The target is a Cro/CI family transcriptional regulator from Phenylobacterium sp.

Target sequence: MQRSMLLSLPKETSVNIDTAIQAVGGKAALARKLGVTHQAVCLWSSQGYAPPQRAIQIAELSGVPGIALVSPTFRQMVHALMGD

Starting antibody Fv, with VH and VL each numbered sequentially: VH: EVQLQQSGPELVQPGASVKISCKTSGYDITESDMHWVKQSHGKSLEWIGGIDPYDGDTSYKQSFKDKATLTVDKSSSTAYMELNSLTSEDSAVYYCATLPPRYWGQGTLVTVSA VL: DILLTQSPAILSVSPGERVSFSCRASQSIYKNLHWFQQRINGSPRLLIEYATKSASGIPSRFSGSGSGTDFTLTINSVESEDIADYYCQQGLNFPWTFGSGTKLEIK

Modelled complex:
């Protein structure tokens, strides 16, 4: 009951940047595949999102939808622009 | 050629601890997280947890949080899993595995004598 | 936890036949489904990652398909060396989970 009030995303499976990091083999693995530092990936994990250009790359690598990997503010903007 | 070489079989008494090693070669151990999987009699596979070898960050299945401890020694390219307070329920084959690519160790049989 | 249901429990086929293994997830895992082969006394061997991508060195007779909740591993012409247990695994959310396996037997 209370859990359903916490979700604004599709009910099926909750995913985020950590999901994608795990799916590709961890922070160091993602950093190598993107050509960024381990510290950059740590930042994305701690803040809960990646920059939009990186989110596209991470989505391709991990199979996690890119919209789940971007900031809440950016996601709201995309939804508004797409008439959602 | 990637290889994950695990330590040999263990026969231990209830209440003891064991520490299983997983030595890597053919890749840099920091390139991917290391994961541990239990295969019980009857062939069910169960994820125990994983460790980021770069900074030692760990994740555990809830049922293993008080049972297993994952560590890594980067200088020896070796990951470890320690299982404590062993019971007959802990008798199984234990694997280390990378993600991705998913390379698996040969397995370590742990037998807890009744 | 995401439950993976594999069916059937046992497949018994003749050499050269086409065989398909089913794995169904209790909720969408997108394409985060991986297939493993385990021969008797062996460790698991990755066959297919991300539902459809063949692992390095895997014979072309193995292929994977599906997304969301329904996934299939196919061997288009079974060989005697394919006698093994086959497992699916979701790598999307912790705890990662495995199916109970399908045993392939050759008549």
């Amino acid at each position: 009951m209370q859990r359903s009030m916490l979700l604004s995303l599709p009910k099926e499976t909750s995913v985020n940047i950590d999901t994608a990091i795990q799916a590709v083999g961890g922070k160091a693995a993602l950093a190598r595949k993107l050509g960024v530092t381990h510290q950059a990936v740590c930042l994305w994990s701690s803040q809960g999102y990646a920059p939009p250009q990186r989110a596209i790359q991470i989505a391709e690598l991990s199979g996690v939808p890119g919209i789940a990997l971007v900031s809440p503010t950016f996601r709201q903007m995309v939804h508004a622009l797409m008439g959602d | 050629e990637v290889q994950l070489q695990q330590s040999g079989p263990e026969l231990v008494q209830p209440g003891a601890s064991v520490k299983i090693s997983c030595k890597t070669s053919g890749y840099d151990i920091t390139e991917s997280d290391m994961h541990w999987v239990k295969q019980s009699h009857g062939k069910s596979l169960e994820w125990i947890g994983g460790i980021d070898p770069y900074d030692g960050d760990t994740s555990y299945k809830q049922s293993f949080k008080d049972k297993a401890t994952l560590t890594v020694d980067k200088s020896s390219s070796t990951a470890y899993m320690e299982l404590n307070s062993l019971t007959s329920e802990d008798s199984a084959v234990y694997y280390c595995a990378t993600l991705p690519p998913r390379y698996w160790g040969q397995g370590t049989l742990v037998t807890v004598s009744a | 936890d995401i439950l993976l249901t594999q069916s059937p429990a046992i497949l018994s086929v003749s050499p050269g036949e086409r065989v398909s293994f089913s794995c169904r997830a209790s909720q969408s895992i997108y394409k985060n489904l991986h297939w493993f082969q385990q021969r008797i006394n062996g460790s698991p061997r990755l066959l297919i990652e991300y539902a459809t991508k063949s692992a390095s060195g895997i014979p072309s007779r193995f292929s994977g398909s599906g997304s969301g909740t329904d996934f299939t591993l196919t061997i288009n012409s079974v060989e005697s060396e394919d006698i093994a247990d086959y497992y699916c695994q979701q790598g999307l959310n912790f705890p990662w989970t495995f199916g109970s396996g399908t045993k392939l037997e050759i008549k």

Every structure and binding outcome here is predicted by computer, not measured.

## Two acidic VH residues

What happens with VH E31D/D52R? Glu31 rests against the target's Arg32, and Asp52 hydrogen-bonds to its His38.

Predicted affinity is far lower, and the mutant has no reliable pose. Arg52 may put a bulky positive group too near the target's Lys27, though the two mutations cannot be judged separately.

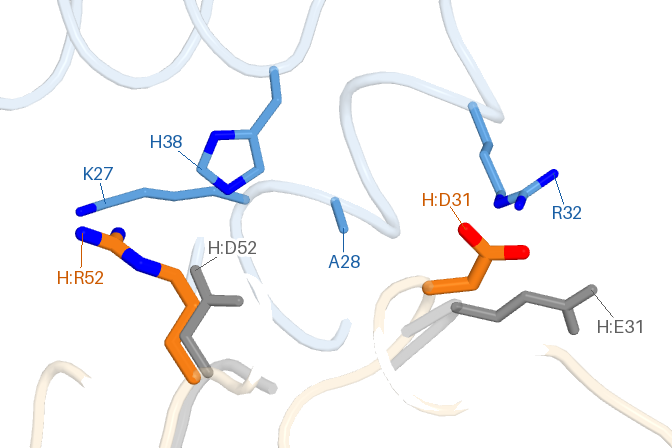
VH E31D/D52R laid onto the template's pose near Lys27, Arg32 and His38, with old side chains gray, new ones orange and target residues blue. These views use one predicted model apiece and draw its polar contacts as dashes; some don't hold up in repeat predictions, and the text doesn't count them.

## Around the target's Gly25

How does VH D33Q/P100V fare? Asp33 lies against the target's Gly25 and shares a backbone hydrogen bond with it, while Pro100 touches Val24 and Gly25.

The pair is predicted to destabilize the complex severely, leaving no trustworthy pose. Glycine allows a close approach, so a longer side chain at VH 33 or the loss of proline's rigidity could spoil the fit.

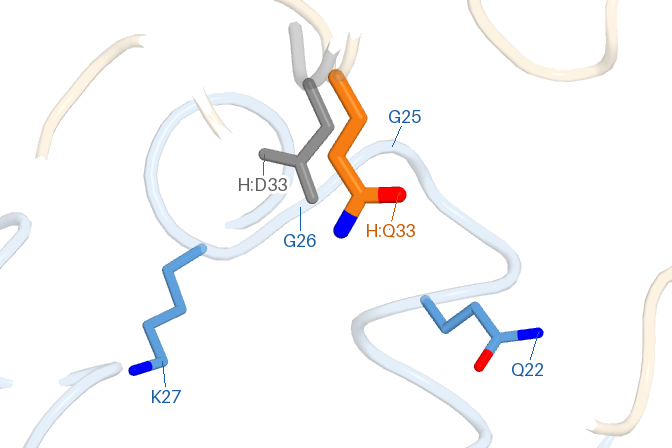
VH D33Q beside the target's Gln22, Gly25, Gly26 and Lys27.

## Glycine and proline in CDR-H2

What does VH D52G/D55P do? Asp52 hydrogen-bonds to the target's His38, and Asp55 only grazes Lys27 and His38.

It is predicted to diminish binding sharply, and the Fv cannot be placed with confidence. Removing two negative charges near a lysine may be costly, and glycine and proline could also reshape the loop.

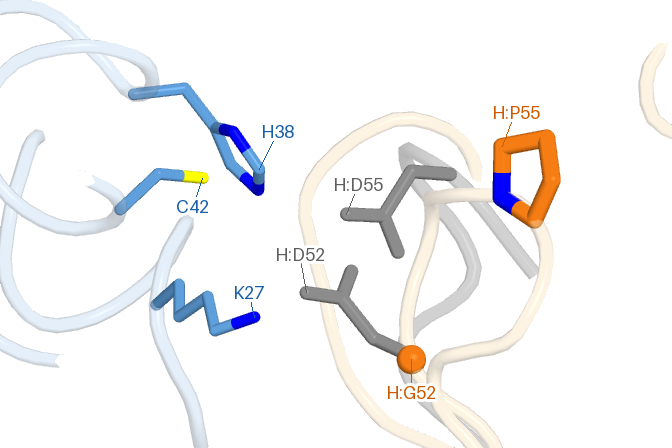
VH D52G/D55P laid onto the template's pose near the target's Lys27, His38 and Cys42.

## Two VL tyrosines

What comes of VL Y30W/Y50T? Tyr30 sits against the target's Val15 and Pro65. Tyr50 touches its Ser62 and hydrogen-bonds to the Ala23 backbone.

Predicted affinity is lower. Trp30 keeps its neighbors and adds Thr13, but Thr50 makes no lasting contact, probably because it is too short. VL Asn32 also loses its bond to the target's Ser62 backbone, while VH Asp33 picks up Gly26.

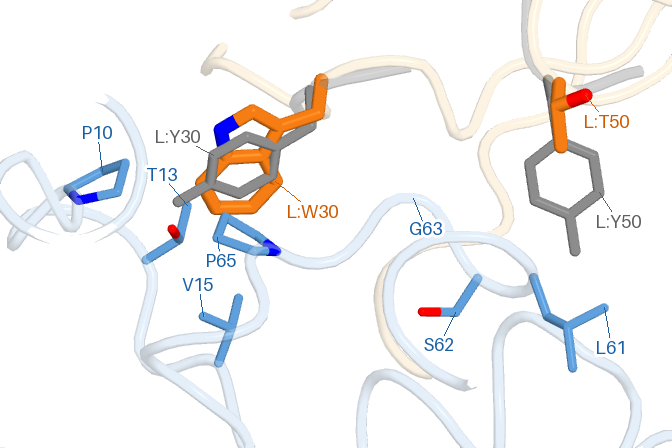
VL Y30W/Y50T with the target's Thr13, Val15, Ser62 and Pro65.

## The start of CDR-L1

How does the complex respond to VL Q27L/S28Y? Gln27 hydrogen-bonds to the target's Thr13, as does the backbone of Ser28.

Predicted affinity is essentially unchanged. Both bonds disappear, Leu27 brushes the target's Glu12, and Tyr28 settles against Pro10. Ring-on-proline packing may offset the lost polar contacts. The starting design remains the template.

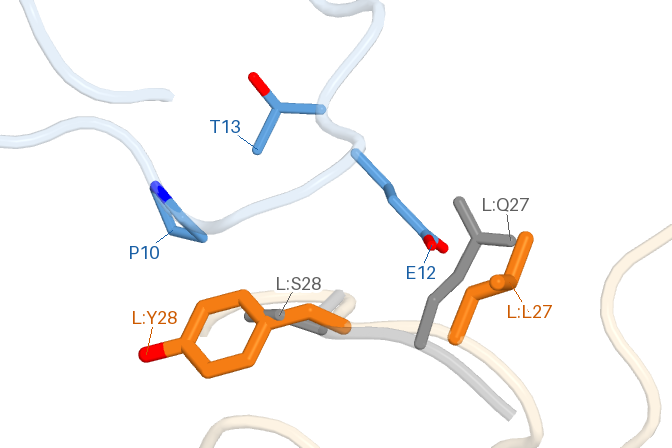
VL Q27L/S28Y near the target's Pro10, Glu12 and Thr13.

## One mutation in each chain

What about VH L99G with VL K31R? Leu99 only skims the target's Gly25, and Lys31 has no consistent contact.

This mutant is predicted to boost binding and becomes the template. Arg31 hydrogen-bonds to the target's Glu60 backbone, while Gly99 lightly touches Val24 and Gly25. Arginine's reach and multiple donors plausibly suit the exposed carbonyls at a helix end, though Gly99 may contribute too.

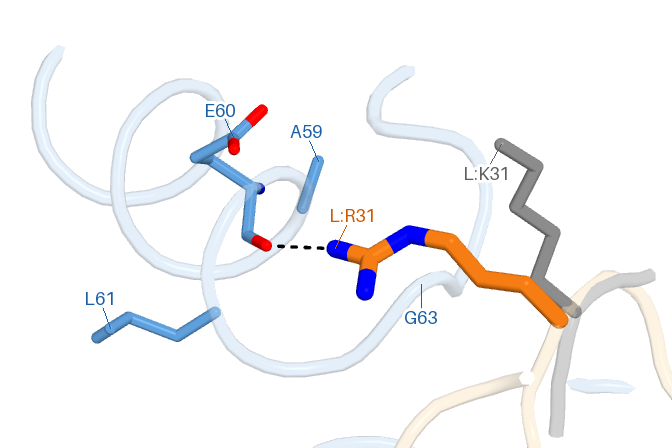
VL K31R with the target's Ala59, Glu60, Leu61 and Gly63.

## Facing Gly25 and Gln22

Where does VH D33E with VL F94Q lead? Asp33 holds the target's Gly25 backbone to backbone, and Phe94 leans on Gln22.

The combination is predicted to destabilize the complex. Glu33 keeps the bond and adds Gly26, and Gln94 still meets Gln22, so the contacts do not explain the drop. Extra length at VH 33 or the missing ring at VL 94 may matter.

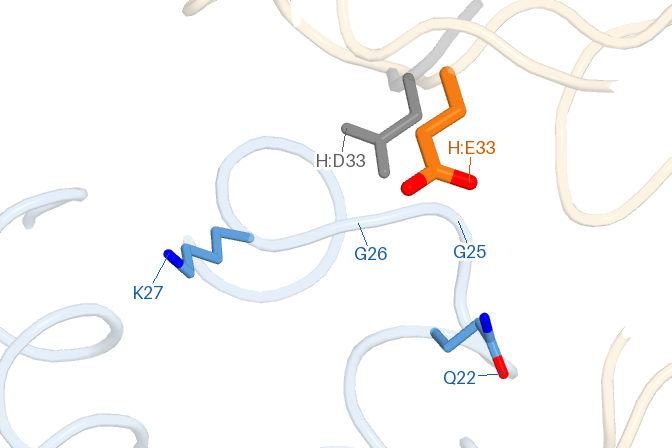
VH D33E near the target's Gln22, Gly25, Gly26 and Lys27.

## Two VH aspartates

What is the effect of VH D33N/D55E? Asp33 is bonded to the target's Gly25 backbone, and Asp55 sits at the fringe of Lys27 and His38.

Predicted affinity is higher, and both mutations join the template. Asn33 keeps the Gly25 contacts, while Glu55 forms a salt bridge with Lys27 and rests against His38, apparently taking over from VH Asp57 and Asp52, which lose those respective bonds. VL Tyr30 and Asn32 gain bonds to the target's backbone at Thr13 and Gly63. Glutamate's reach may help, as may a compact, uncharged residue beside Gly25.

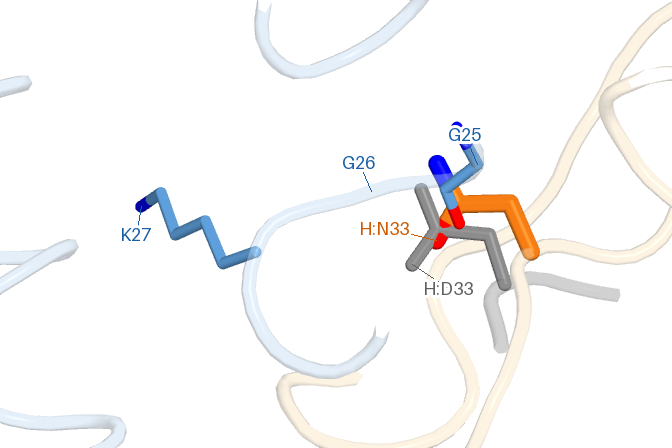
VH D33N beside the target's Gly25, Gly26 and Lys27.

## A proline and an arginine

How does VH P100A with VL R31K compare? Pro100 contacts the target's Val24. In this template, Arg31 hydrogen-bonds to the Ala59 and Glu60 backbones, forms a salt bridge with Glu60 and touches Gly63.

The mutant is predicted to diminish binding. Ala100 merely grazes the target's Ala23 to Gly25, and Lys31 just brushes Gly63. VH gains hydrogen bonds to Gly25 and Gln22, but VL loses contacts with Lys11 and Gln22. Positive charge alone seems unable to reproduce arginine's network, and proline's packing may be missed too.

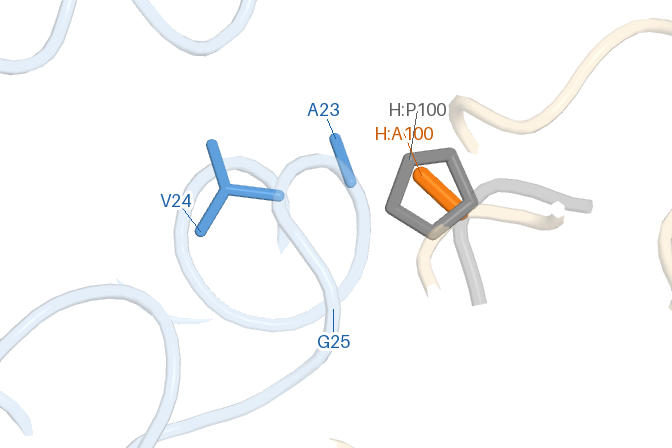
VH P100A with the target's Ala23, Val24 and Gly25.

## Methionines in CDR-L1

What follows from VL Y30M/R31M? Tyr30 now hydrogen-bonds to the target's Glu12 and the Thr13 backbone while lying on Val15 and Pro65. Arg31 engages Ala59, Glu60 and Gly63.

Predicted affinity falls steeply, and no dependable pose emerges. Methionine offers nonpolar bulk but no side-chain hydrogen-bond donor, so it probably cannot replace either residue's polar contacts.

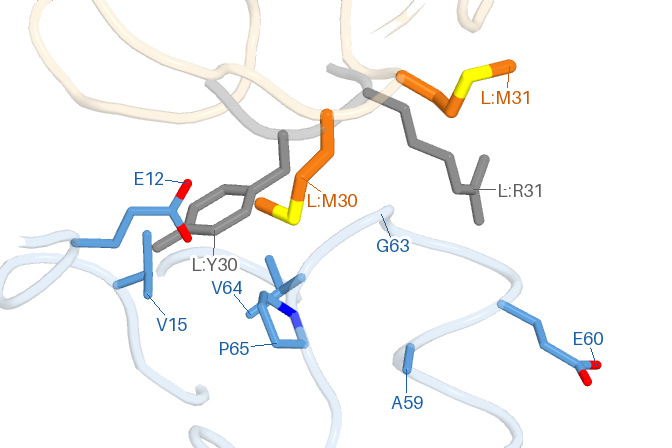
VL Y30M/R31M among the target's Glu12, Val15, Ala59, Glu60, Gly63 and Pro65.

## Moving a ring along CDR-L1

What does VL S28F/Y30T bring? The Ser28 backbone bonds to the target's Lys11 and Thr13, and Tyr30 spans Glu12, Thr13, Val15 and Pro65.

The complex is predicted to be greatly destabilized, with no convincing pose. An earlier mutant tolerates a ring at VL 28, so suspicion falls on Thr30, whose hydroxyl comes without tyrosine's reach or flat surface.

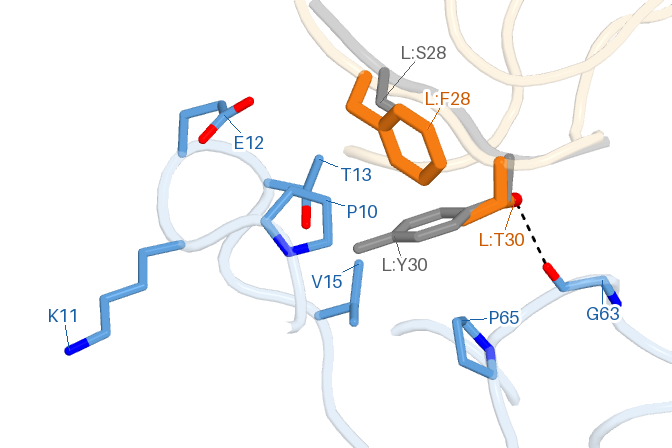
VL S28F/Y30T near the target's Pro10 to Thr13, Val15 and Pro65.

## A serine and an arginine

How does VH S32Y with VL R31K turn out? Ser32 makes only glancing contact with the target's Gly25, while Arg31 holds Ala59, Glu60 and Gly63.

This pair has lower predicted affinity. Tyr32 reaches the target's Ala29, but Lys31 again just skims Gly63, and VL Gly91 and Leu92 lose their backbone bonds to Gln22. The recurrence points toward losing arginine, although neither mutant tests that alone.

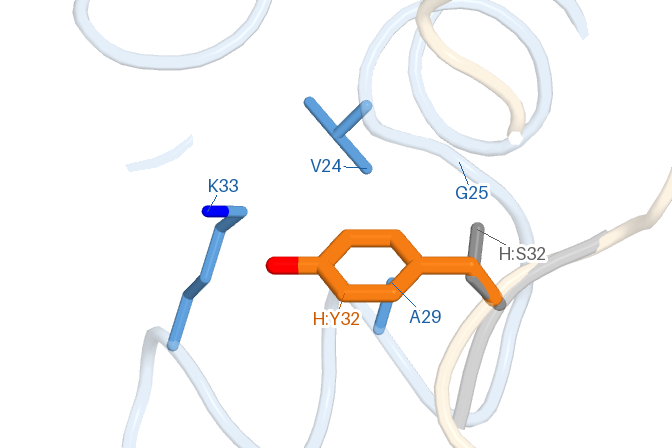
VH S32Y with the target's Val24, Gly25, Ala29 and Lys33.

## Across two VL loops

What happens under VL Y30L/K53G? Tyr30 combines bonds to the target's Glu12 and Thr13 with packing against Val15 and Pro65. Lys53 forms a salt bridge with Glu60.

Binding is predicted to diminish drastically, and the pose becomes unreliable. Leucine lacks tyrosine's ring and hydroxyl, and glycine cannot pair with Glu60, so either loss could be responsible.

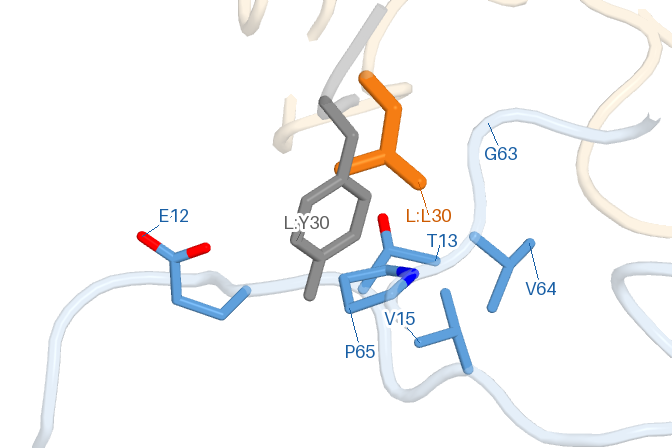
VL Y30L near the target's Glu12, Thr13, Val15 and Pro65.

## The first loop of each chain

What results from VH E31D with VL N32V? Glu31 shares a backbone bond with the target's Ala29 and forms a salt bridge with Arg32. Asn32 touches Gly63 and hydrogen-bonds to the Ser62 and Gly63 backbones.

The mutant is predicted to stabilize the complex, making it the new template. Asp31 preserves the old contacts, while Val32 gives up the hydrogen bonds but stays against Gly63. VL Arg31 gains a backbone bond to the target's Gly63, and VL Lys53 one to the Glu60 backbone, so valine may help seat its neighbors. The result also suggests that D52R is the main problem in the first mutant.

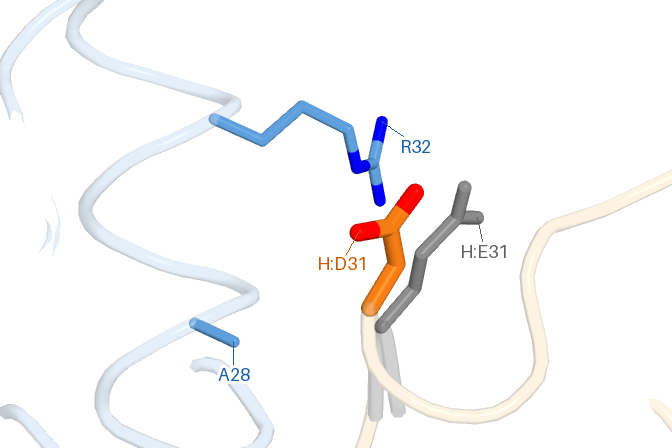
VH E31D beside the target's Ala28 and Arg32.

## One atom off, one atom on

What do VH E55D and VL F94Y do together? Glu55 pairs with the target's Lys27 and touches His38, and Phe94 lies against Gln22.

Predicted affinity is lower. Asp55 keeps the salt bridge but loses His38, presumably for lack of length, while Tyr94 still meets Gln22. VL Ser28, Arg31 and Lys53 lose bonds to the target's backbone, hinting at a broader shift that either mutation could cause.

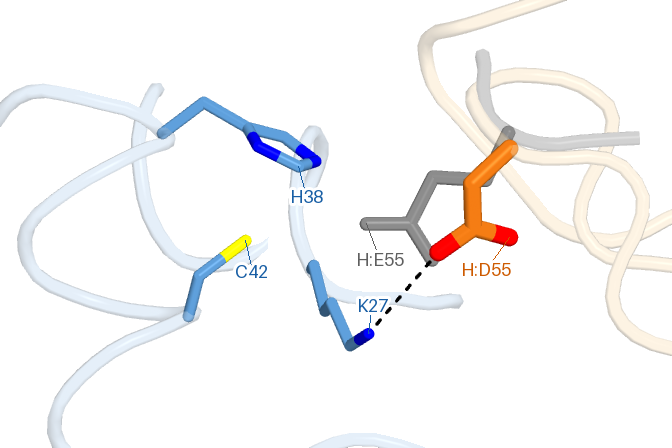
VH E55D with the target's Lys27, His38 and Cys42.

## Two VL aromatics

What is the result of VL Y50S/W96F? Tyr50 bonds to the target's Ala23 backbone and covers Leu61 and Ser62, while Trp96 hydrogen-bonds to Gln22.

The pair is predicted to destabilize the complex substantially. Ser50 scarcely reaches Leu61 and Ser62, and Phe96 touches Gln22 without bonding to it. Serine is probably too short, like threonine before it, and phenylalanine lacks tryptophan's NH donor.

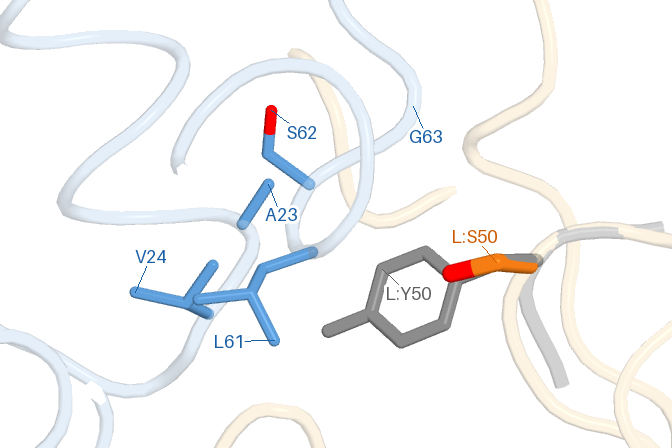
VL Y50S near the target's Ala23, Val24, Leu61, Ser62 and Gly63.

## What this target wants

The best design carries VH E31D/D33N/D55E/L99G and VL K31R/N32V. It has a confidently modelled interface and far higher predicted affinity than the start.

Final sequence: VH: EVQLQQSGPELVQPGASVKISCKTSGYDITDSNMHWVKQSHGKSLEWIGGIDPYEGDTSYKQSFKDKATLTVDKSSSTAYMELNSLTSEDSAVYYCATGPPRYWGQGTLVTVSA VL: DILLTQSPAILSVSPGERVSFSCRASQSIYRVLHWFQQRINGSPRLLIEYATKSASGIPSRFSGSGSGTDFTLTINSVESEDIADYYCQQGLNFPWTFGSGTKLEIK

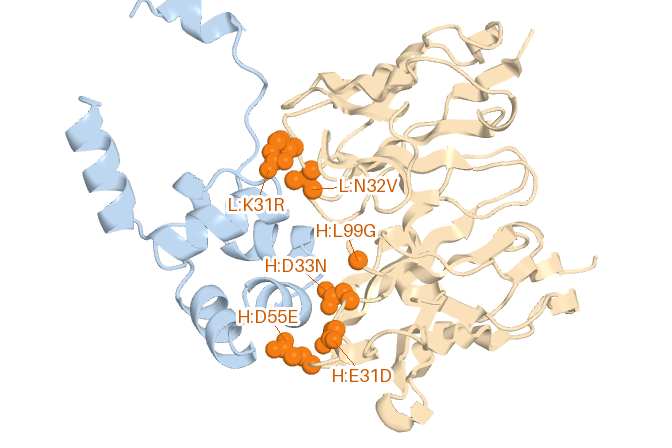
The final complex, with the target pale blue, the binder pale orange and side chains that differ from the start as orange spheres.

In VL, the predictions favor large side chains that both pack and donate hydrogen bonds: Tyr30 at the target's Thr13, Val15 and Pro65, Tyr50 at Ala23, Leu61 and Ser62, and Trp96 at Gln22. VL Leu92 and Phe94 add nonpolar packing nearby. The target's Ala59 to Gly63 stretch suits VL Arg31 and Lys53 as positively charged donors, with compact Val32 alongside.

In VH, they favor acids facing the target's basic residues, with Asp31 at Arg32 and the longer Glu55 at Lys27 and His38. The target's Val24 and Gly25 suit a close fit from VH Pro100 and Asn33.

Mutants that replace VL Tyr30 or Arg31, shrink VL Tyr50, lengthen VH 33, or replace VH Asp52, VH Pro100 or VL Phe94 all have lower predicted affinity. These mutations come in pairs, so treat them as changes to avoid provisionally, without pinning blame on any single one.